The target was a bacterial protein containing an AraC-type arabinose-binding/dimerisation domain. The site considered was a surface of β-strands and adjoining loops, and the binder was a 124-residue nanobody.

Target sequence: MNIQIIETNDIKEFSPDGIHSTPLLDDNNIRTLLLNLDTNQVVGPCQMDVPVIYYVIEGQGHLRVGDEQAKLQTGSLVVVPVEEVRSITADKHIRVLAVQVS

Starting nanobody: QVQLQESGGGLVQPGGSLRLSCAASGFTVSDYDMSWVRQAPGEGREWVSDISKGGDRTFYADSVKGRFTIARDNVKNTLYLLMDSLKSDDTAVYYCARYDHYYDGGELANTTHWGQGTQVTVSS

A model of the two together, with the target as the first chain:
């Protein structure tokens, strides 16, 4: 049986000089990771060749896509399409599940 | 060596104005995305504003939008935060910060270098 259960509440590490990225599940179709960002840390700006779902497990931050900015908070979900340049910045701290879908 | 030195903080009444400065050494400010971050007494740090390395894009936290302006002087290699219409909630130590880029876990990530901070106190 390949079903894995991961308790993301047990994964709360932050790194002082950069984001803390924890790989969770990785198979041929779905790659998941937990991104823990402390104040002012940023994921991106980047683009991917697959769509990515970002779900905010806890915290506060903001998303930038082009010239647009939107607030992210606990429970926010966003789907970023293929080749869309974006960044996520922590306003205080933010823990984000990233799901890359092939 | 990267160094950031903030100055210009002080005591001001509500509605007042201040200009914060961040003198940078060991790098050129126009080559990096730069930001201001603040920390109020007894709280964690909070992002305030960014300026892109080209200088053509600026971003603000909702709490300061319309009141604060991020700017830089490439000749003096200095980042600024112009603060108007100050409120008691703006009381904090203000830090300037430089973003660095690196890859981690398949995502491009930035890290932050901080200065020592400058105290802003808004009280009547």
């Amino acid at each position: 049986m390949n079903i894995q259960i991961i308790e993301t509440n047990d994964i709360k590490e932050f790194s002082p000089d950069g984001i803390h990225s924890t790989p969770l599940l990785d198979d041929n179709n779905i790659r998941t990771l937990l991104l823990n960002l402390d104040t002012n840390q940023v994921v991106g700006p980047c683009q991917m060749d697959v769509p990515v779902i970002y779900y905010v497990i806890e915290g506060q931050g903001h998303l930038r896509v082009g010239d647009e900015q939107a607030k992210l908070q606990t429970g926010s979900l966003v789907v970023v399409p293929v080749e869309e340049v974006r960044s996520i910045t922590a306003d205080k701290h933010i823990r984000v599940l990233a799901v890359q879908v092939s | 060596q990267v160094q950031l030195q903030e100055s210009g903080g002080g005591l001001v009444q509500p509605g007042g104005s201040l200009r914060l400065s961040c003198a940078a050494s060991g790098f050129t400010v126009s080559d990096y995305d730069m930001s201001w971050v603040r920390q109020a007494p007894g709280e964690g740090r909070e992002w305030v504003s960014d300026i892109s390395k080209g200088g053509d894009r600026t971003f603000y936290a909702d709490s300061v939008k319309g009141r604060f302006t991020i700017a830089r002087d490439n000749v003096k290699n200095t980042l600024y935060l112009l603060m108007d219409s100050l409120k008691s909630d703006d009381t904090a130590v203000y830090y300037c910060a430089r973003y660095d880029h690196y890859y981690d876990g398949g995502e491009l990530a930035n890290t932050t270098h901080w200065g020592q901070g400058t105290q802003v106190t808004v009280s009547s």

All structures and binding changes were computed rather than measured. Residues were numbered sequentially along each chain, not by an antibody scheme. Every edit was made in the binder, and each mutant was built on and compared with the reference, the best design so far.

The first mutant changed tyrosine 102 to threonine and threonine 111 to isoleucine, both in CDR3. The starting design had no reliable pose from which to read their contacts. Introducing these edits decreased the predicted affinity. The mutant could not be placed reliably either, leaving the loss unexplained.

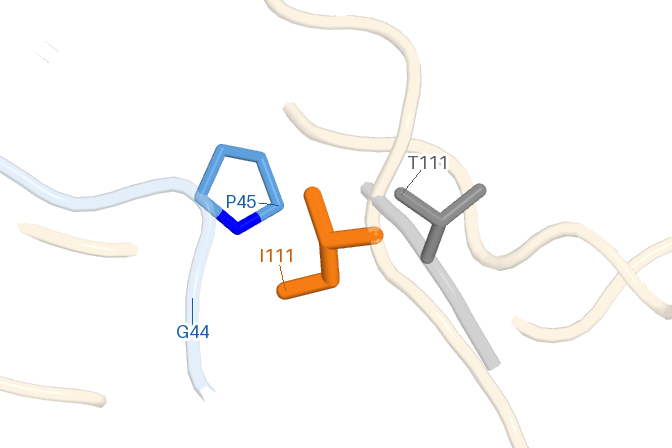
Threonine 111 to isoleucine near target Gly44 and Pro45, with the old binder overlaid on the new pose (old side chain gray, new orange, target residues blue). Throughout, dashed lines are the polar contacts of just the one model drawn; the description keeps to bonds found in a majority of the models.

The next mutant changed arginine 57 to glutamine in CDR2 and threonine 112 to serine in CDR3, again with the original contacts unknown. With these edits present, the modelled hold on the target tightened greatly, and the mutant became the reference. Gln57 hydrogen-bonded to the backbone of target Gly66, and Ser112 to target Asn40. Smaller polar side chains may have let the binder settle, although neither edit was tested alone.

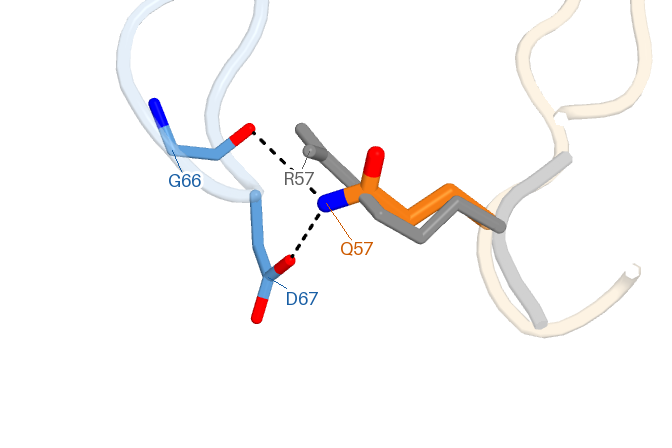
Arginine 57 to glutamine beside target Gly66 and Asp67.

In CDR3, glutamate 107 to arginine was paired with asparagine 110 to proline. Glu107 had rested against target Val43, while Asn110 had lain against target Val42 and paired with its backbone. This mutant looked like a large step backward in the predictions. No dependable pose emerged. Proline lacks an amide hydrogen and may have disrupted the pairing, though the charge reversal could also have contributed.

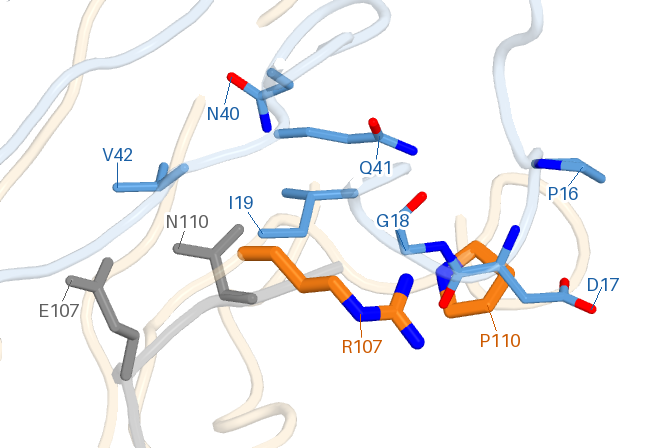
Asparagine 110 to proline and glutamate 107 to arginine, overlaid on the earlier pose near target Ile19 and Val42.

Tyrosine 102 to threonine was then combined with aspartate 104 to valine in CDR3. Tyr102 had contacted target Gly18 and hydrogen-bonded to the Ile19 backbone, whereas Asp104 had only grazed target Ile19 and Ser21. Introducing the pair sharply decreased the predicted affinity. Val104 packed against Ile19 and Ser21, but Thr102 made no consistent contact, and binder Gln57 and Tyr60 lost their hydrogen bonds to target Gly66 and Gln69. The added packing apparently did not offset these losses.

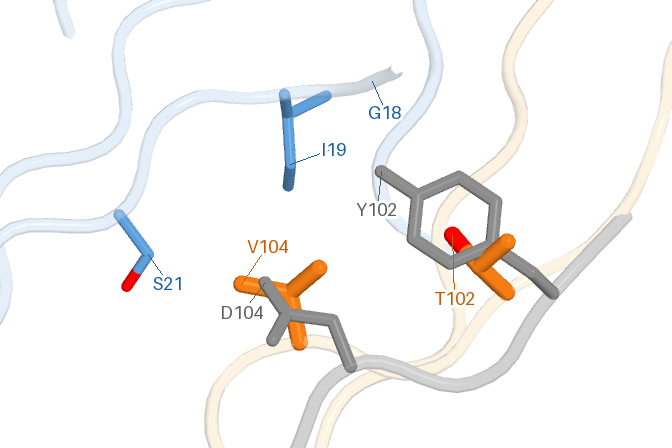
Aspartate 104 to valine and tyrosine 102 to threonine with target Gly18, Ile19 and Ser21.

Another mutant changed serine 35 to leucine in CDR1 and tyrosine 99 to methionine in CDR3. Both original residues had hydrogen-bonded to target Asn40, and Tyr99 had also packed against Asn40 and target Val42. With these edits, the computed hold loosened greatly. The pose became uncertain, plausibly because neither hydrophobic replacement could satisfy the asparagine's amide.

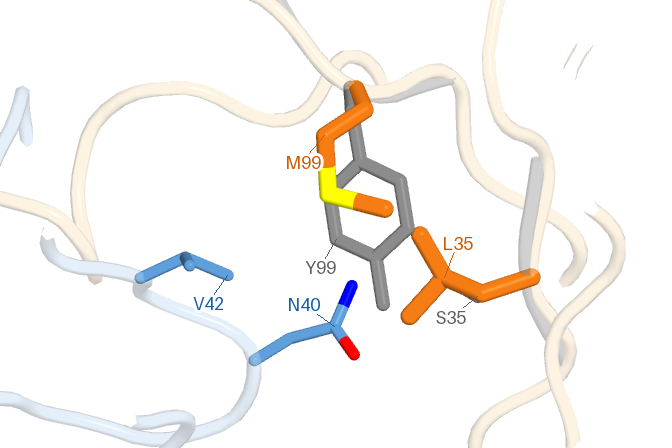
Tyrosine 99 to methionine and serine 35 to leucine, overlaid on the earlier pose beside target Asn40 and Val42.

Glutamine 57 to isoleucine came with tyrosine 99 to alanine, replacing hydrogen-bond partners of target Gly66 and Asn40, respectively. The mutant looked far weaker in the predictions. It had no well-defined placement, perhaps because neither new side chain could form hydrogen bonds.

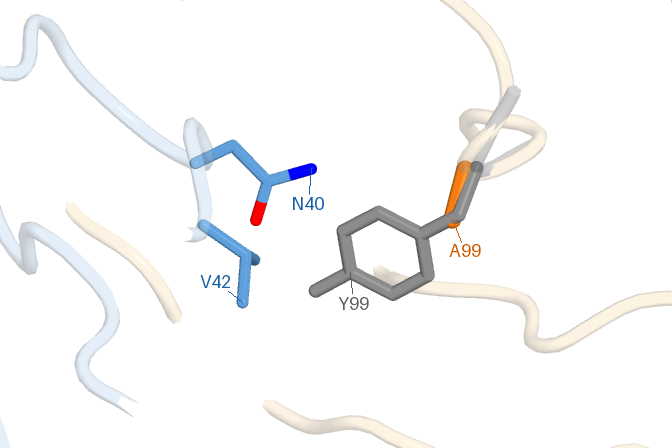
Tyrosine 99 to alanine, overlaid on the earlier pose beside target Asn40 and Val42.

Phenylalanine 59 to serine in CDR2 accompanied asparagine 110 to arginine. Phe59 had lain against target Arg64, Asp67 and Gln69, and Asn110 along target Val42. Introducing these edits greatly decreased the predicted affinity. New contacts could not be assigned with confidence. Serine offered little of the ring's packing surface, and arginine may have been too long for the close approach to Val42.

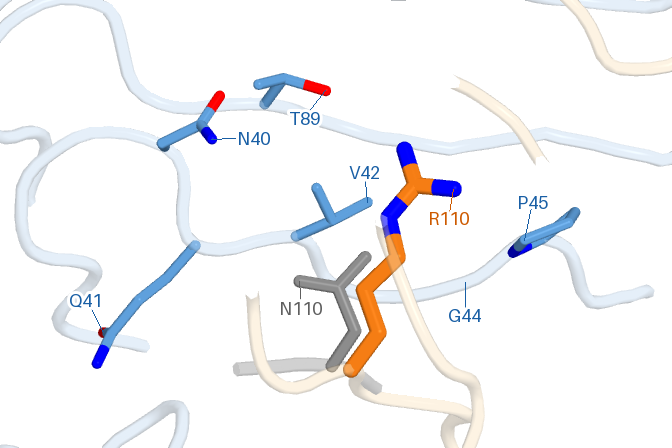
Asparagine 110 to arginine near target Asn40, Val42 and Gly44.

Alanine 97 to valine and tyrosine 99 to leucine altered two CDR3 residues near target Asn40, which Ala97 had brushed and Tyr99 had hydrogen-bonded. With both present, the modelled hold loosened markedly. Val97 and Leu99 only skimmed the target. Binder Leu108 and Asn110 lost their backbone pairing with target Gly44 and Val42, and binder Ala109 left target Ile19, suggesting that the disturbance spread along the loop.

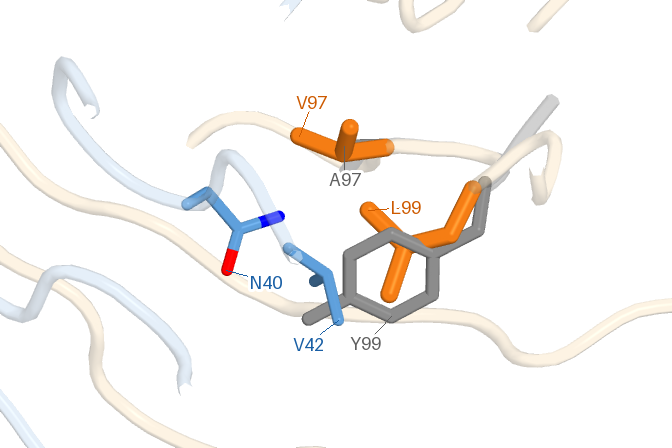
Tyrosine 99 to leucine and alanine 97 to valine with target Asn40 and Val42.

Phenylalanine 59 to glutamate was joined by alanine 109 to valine in CDR3. Phe59 had covered target Arg64, Asp67 and Gln69, and Ala109 had sat against target Ile19. The predictions showed a large step backward, and no trustworthy pose remained. Glutamate may have been repelled by Asp67 despite the nearby arginine, or valine may have crowded Ile19.

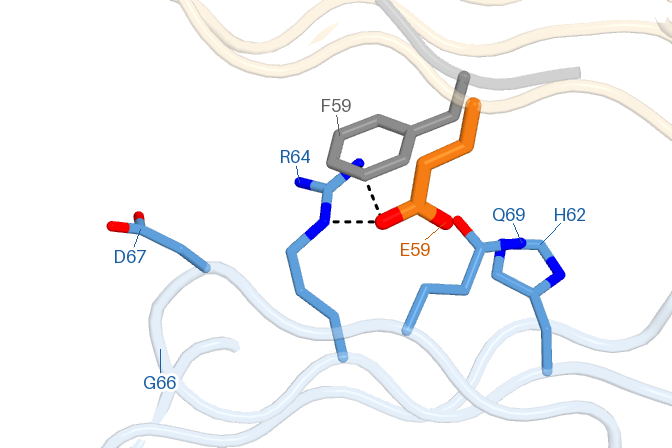
Phenylalanine 59 to glutamate among target Arg64, Asp67 and Gln69.

Phenylalanine 59 to tyrosine, on the same patch, was tested with threonine 111 to arginine. Thr111 had touched target Asp17 and hydrogen-bonded to its backbone. Introducing the two edits decreased the expected affinity substantially. The binder could not be positioned reliably. Arginine might have forfeited a short-range backbone contact despite complementing the aspartate's charge, but a cost from the added tyrosine hydroxyl could not be excluded.

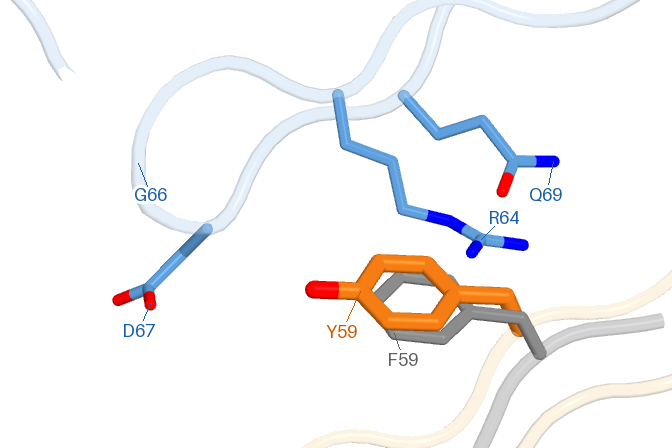
Phenylalanine 59 to tyrosine with target Arg64, Gly66, Asp67 and Gln69.

Tyrosine 99 to glutamine was combined with glutamate 107 to phenylalanine. Tyr99 had engaged target Asn40 and Val42, and Glu107 target Val43. With these edits present, the predicted hold tightened, and this mutant became the reference. Gln99 hydrogen-bonded to both the backbone and side chain of Asn40, which methionine, alanine and leucine side chains could not do. Phe107 packed against target Leu33. Amide pairing, hydrophobic contact or both probably accounted for the gain.

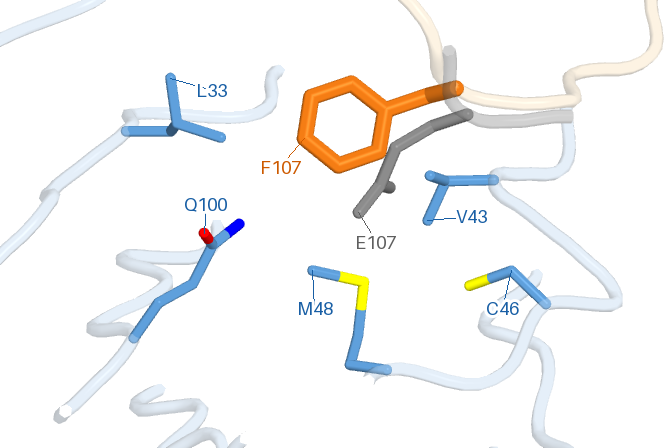
Glutamate 107 to phenylalanine near target Leu33 and Val43.

Leucine 108 to valine and alanine 109 to proline followed in CDR3. Leu108 had paired with the backbone of target Gly44 and leaned on Gly44 and Pro45, while Ala109 had met target Ile19. The mutant looked much worse in the predictions and lacked a credible pose. A β-branched residue followed by proline may have bent the loop out of its pairing geometry.

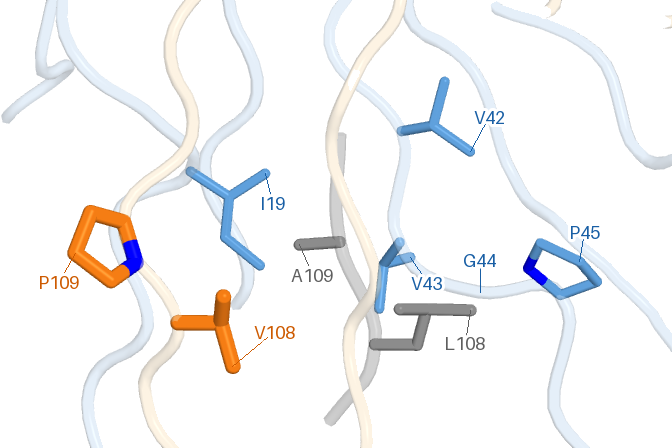
Leucine 108 to valine and alanine 109 to proline, overlaid on the earlier pose near target Ile19, Gly44 and Pro45.

Alanine 97 to valine returned alongside asparagine 110 to aspartate. Ala97 had grazed target Asn40, and Asn110 had hydrogen-bonded to the backbones of target Val42 and Gly44. Introducing these edits greatly decreased the computed affinity. Val97 still only grazed Asn40, but Asp110 paired with target Gly18 instead. Binder His101 gained contact with Val42, while binder Phe59, Tyr60 and Tyr102 lost contacts with target Asp67, Gln69 and Gly18, respectively. Replacing a hydrogen-bond donor with a carboxylate may have shifted the interface.

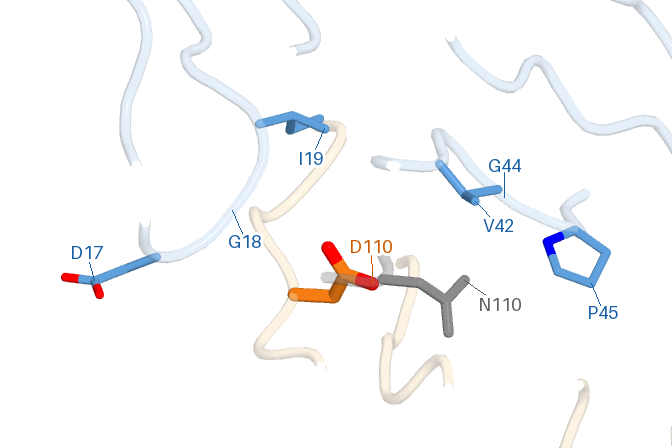
Asparagine 110 to aspartate with target Gly18, Val42 and Gly44.

Asparagine 110 to alanine was paired with serine 112 to isoleucine. Asn110 had bonded to target Val42 and Gly44, and Ser112 to target Asn40. With both edits, the modelled hold loosened greatly. Ala110 kept the Val42 pairing but not the Gly44 bond, and Ile112 merely packed against Asn40. Binder Thr111 gained a bond to the target Gly18 backbone, but binder Gln99 lost its bonds to Asn40 and Phe59 left target Asp67. The polar network appeared to have come apart.

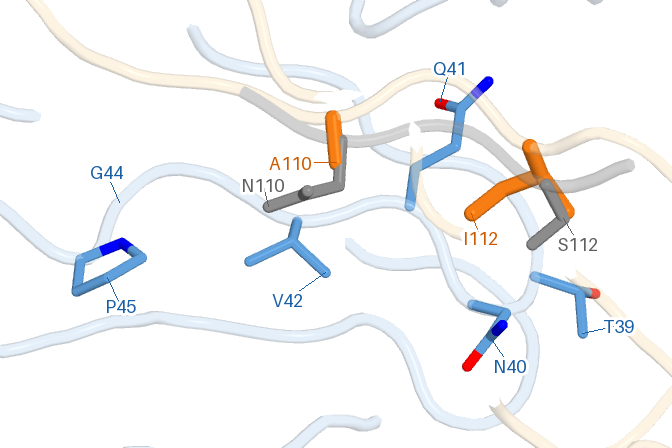
Asparagine 110 to alanine and serine 112 to isoleucine with target Asn40, Val42 and Gly44.

Phenylalanine 107 to isoleucine came with leucine 108 to isoleucine. Phe107 had contacted target Leu33, and Leu108 target Gly44 and Pro45. This mutant looked like an improvement in predicted affinity and became the reference. Ile107 lightly touched target Ile19, Ser21, Leu33, Leu35 and Val43, while Ile108 kept its packing and backbone pairing with Gly44 but lost Pro45. These lighter contacts did not readily explain the gain.

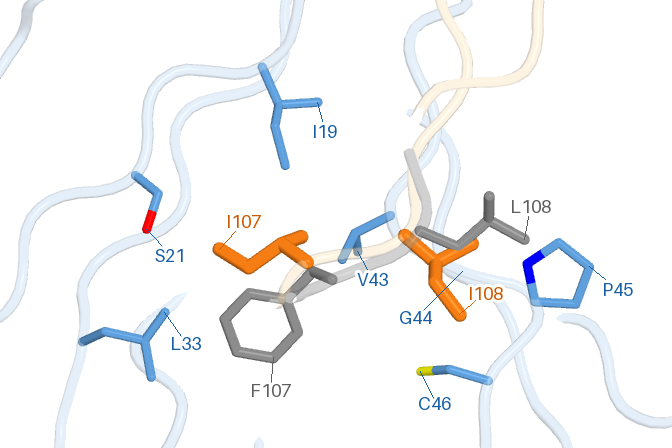
Leucine 108 to isoleucine and phenylalanine 107 to isoleucine near target Ile19, Leu33, Val43 and Gly44.

Serine 35 to threonine was combined with isoleucine 108 to leucine. Ser35 had hydrogen-bonded to target Asn40, and Ile108 had paired with target Gly44. Introducing these edits decreased the predicted affinity. Thr35 touched Asn40 without the hydrogen bond, Leu108 regained target Pro45, and binder Thr111 exchanged packing against target Asp17 for a bond to its backbone. The lost Asn40 bond was a plausible cause, though the reversion may also have mattered.

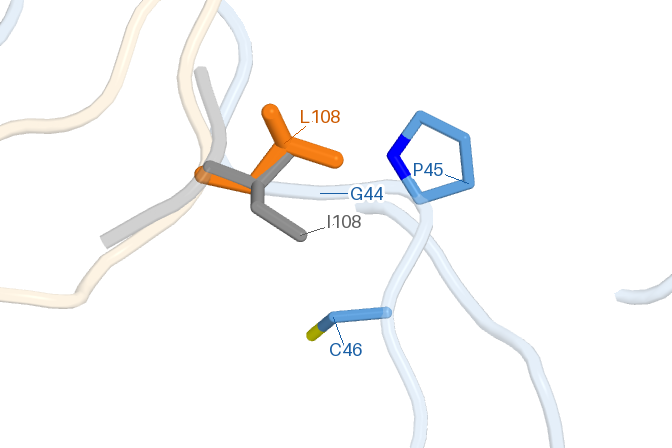
Isoleucine 108 to leucine beside target Gly44, Pro45 and Cys46.

Serine 35 to threonine was also tried with isoleucine 107 to arginine. Ser35 had bonded to target Asn40, and Ile107 had skimmed the largely hydrophobic patch around target Leu33. With these edits present, the expected hold loosened greatly, and no reliable pose was found. Both mutants carrying Arg107 fared poorly, suggesting that this patch disfavored positive charge, although that edit was never isolated.

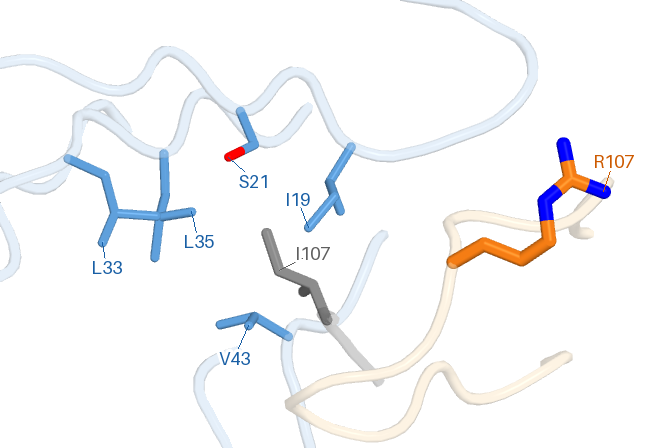
Isoleucine 107 to arginine, overlaid on the earlier pose near target Ile19, Leu33, Leu35 and Val43.

The best design overall carried Gln57, Gln99, Ile107, Ile108 and Ser112. It had a confidently modelled interface and was predicted to bind far better than the starting nanobody.

Final sequence: QVQLQESGGGLVQPGGSLRLSCAASGFTVSDYDMSWVRQAPGEGREWVSDISKGGDQTFYADSVKGRFTIARDNVKNTLYLLMDSLKSDDTAVYYCARQDHYYDGGIIANTSHWGQGTQVTVSS

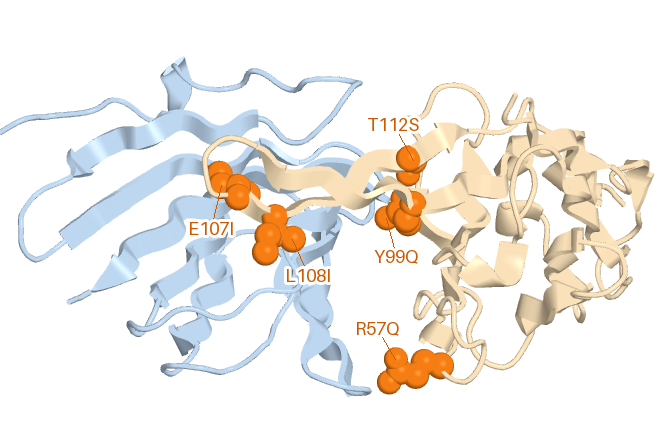
The final complex, with the target pale blue, the binder pale orange and side chains differing from the start as orange spheres.

Because edits came in pairs, preferences at single positions remained inferences. The predictions favored surrounding target Asn40 with hydrogen-bonding side chains: serines at binder positions 35 and 112 and glutamine at 99. They also favored a CDR3 backbone paired with target Val42 and Gly44, with hydrophobic residues at 107 and 108 (isoleucines fared best), a small alanine at 109 and asparagine at 110. Binder Tyr102 and Thr111 covered the target loop from Asp17 to Ile19, while aromatic Phe59 and neutral, polar Gln57 met the region around target Asp67. Never edited, binder Asp50 formed a salt bridge with target Arg64, and framework Trp47 lay against target His62 and Asp91. The predictions disfavored nonpolar replacements for the partners of Asn40, proline in the paired stretch, arginine at binder positions 107, 110 or 111, aspartate at 110, and loss of the aromatic rings at 59 and 102.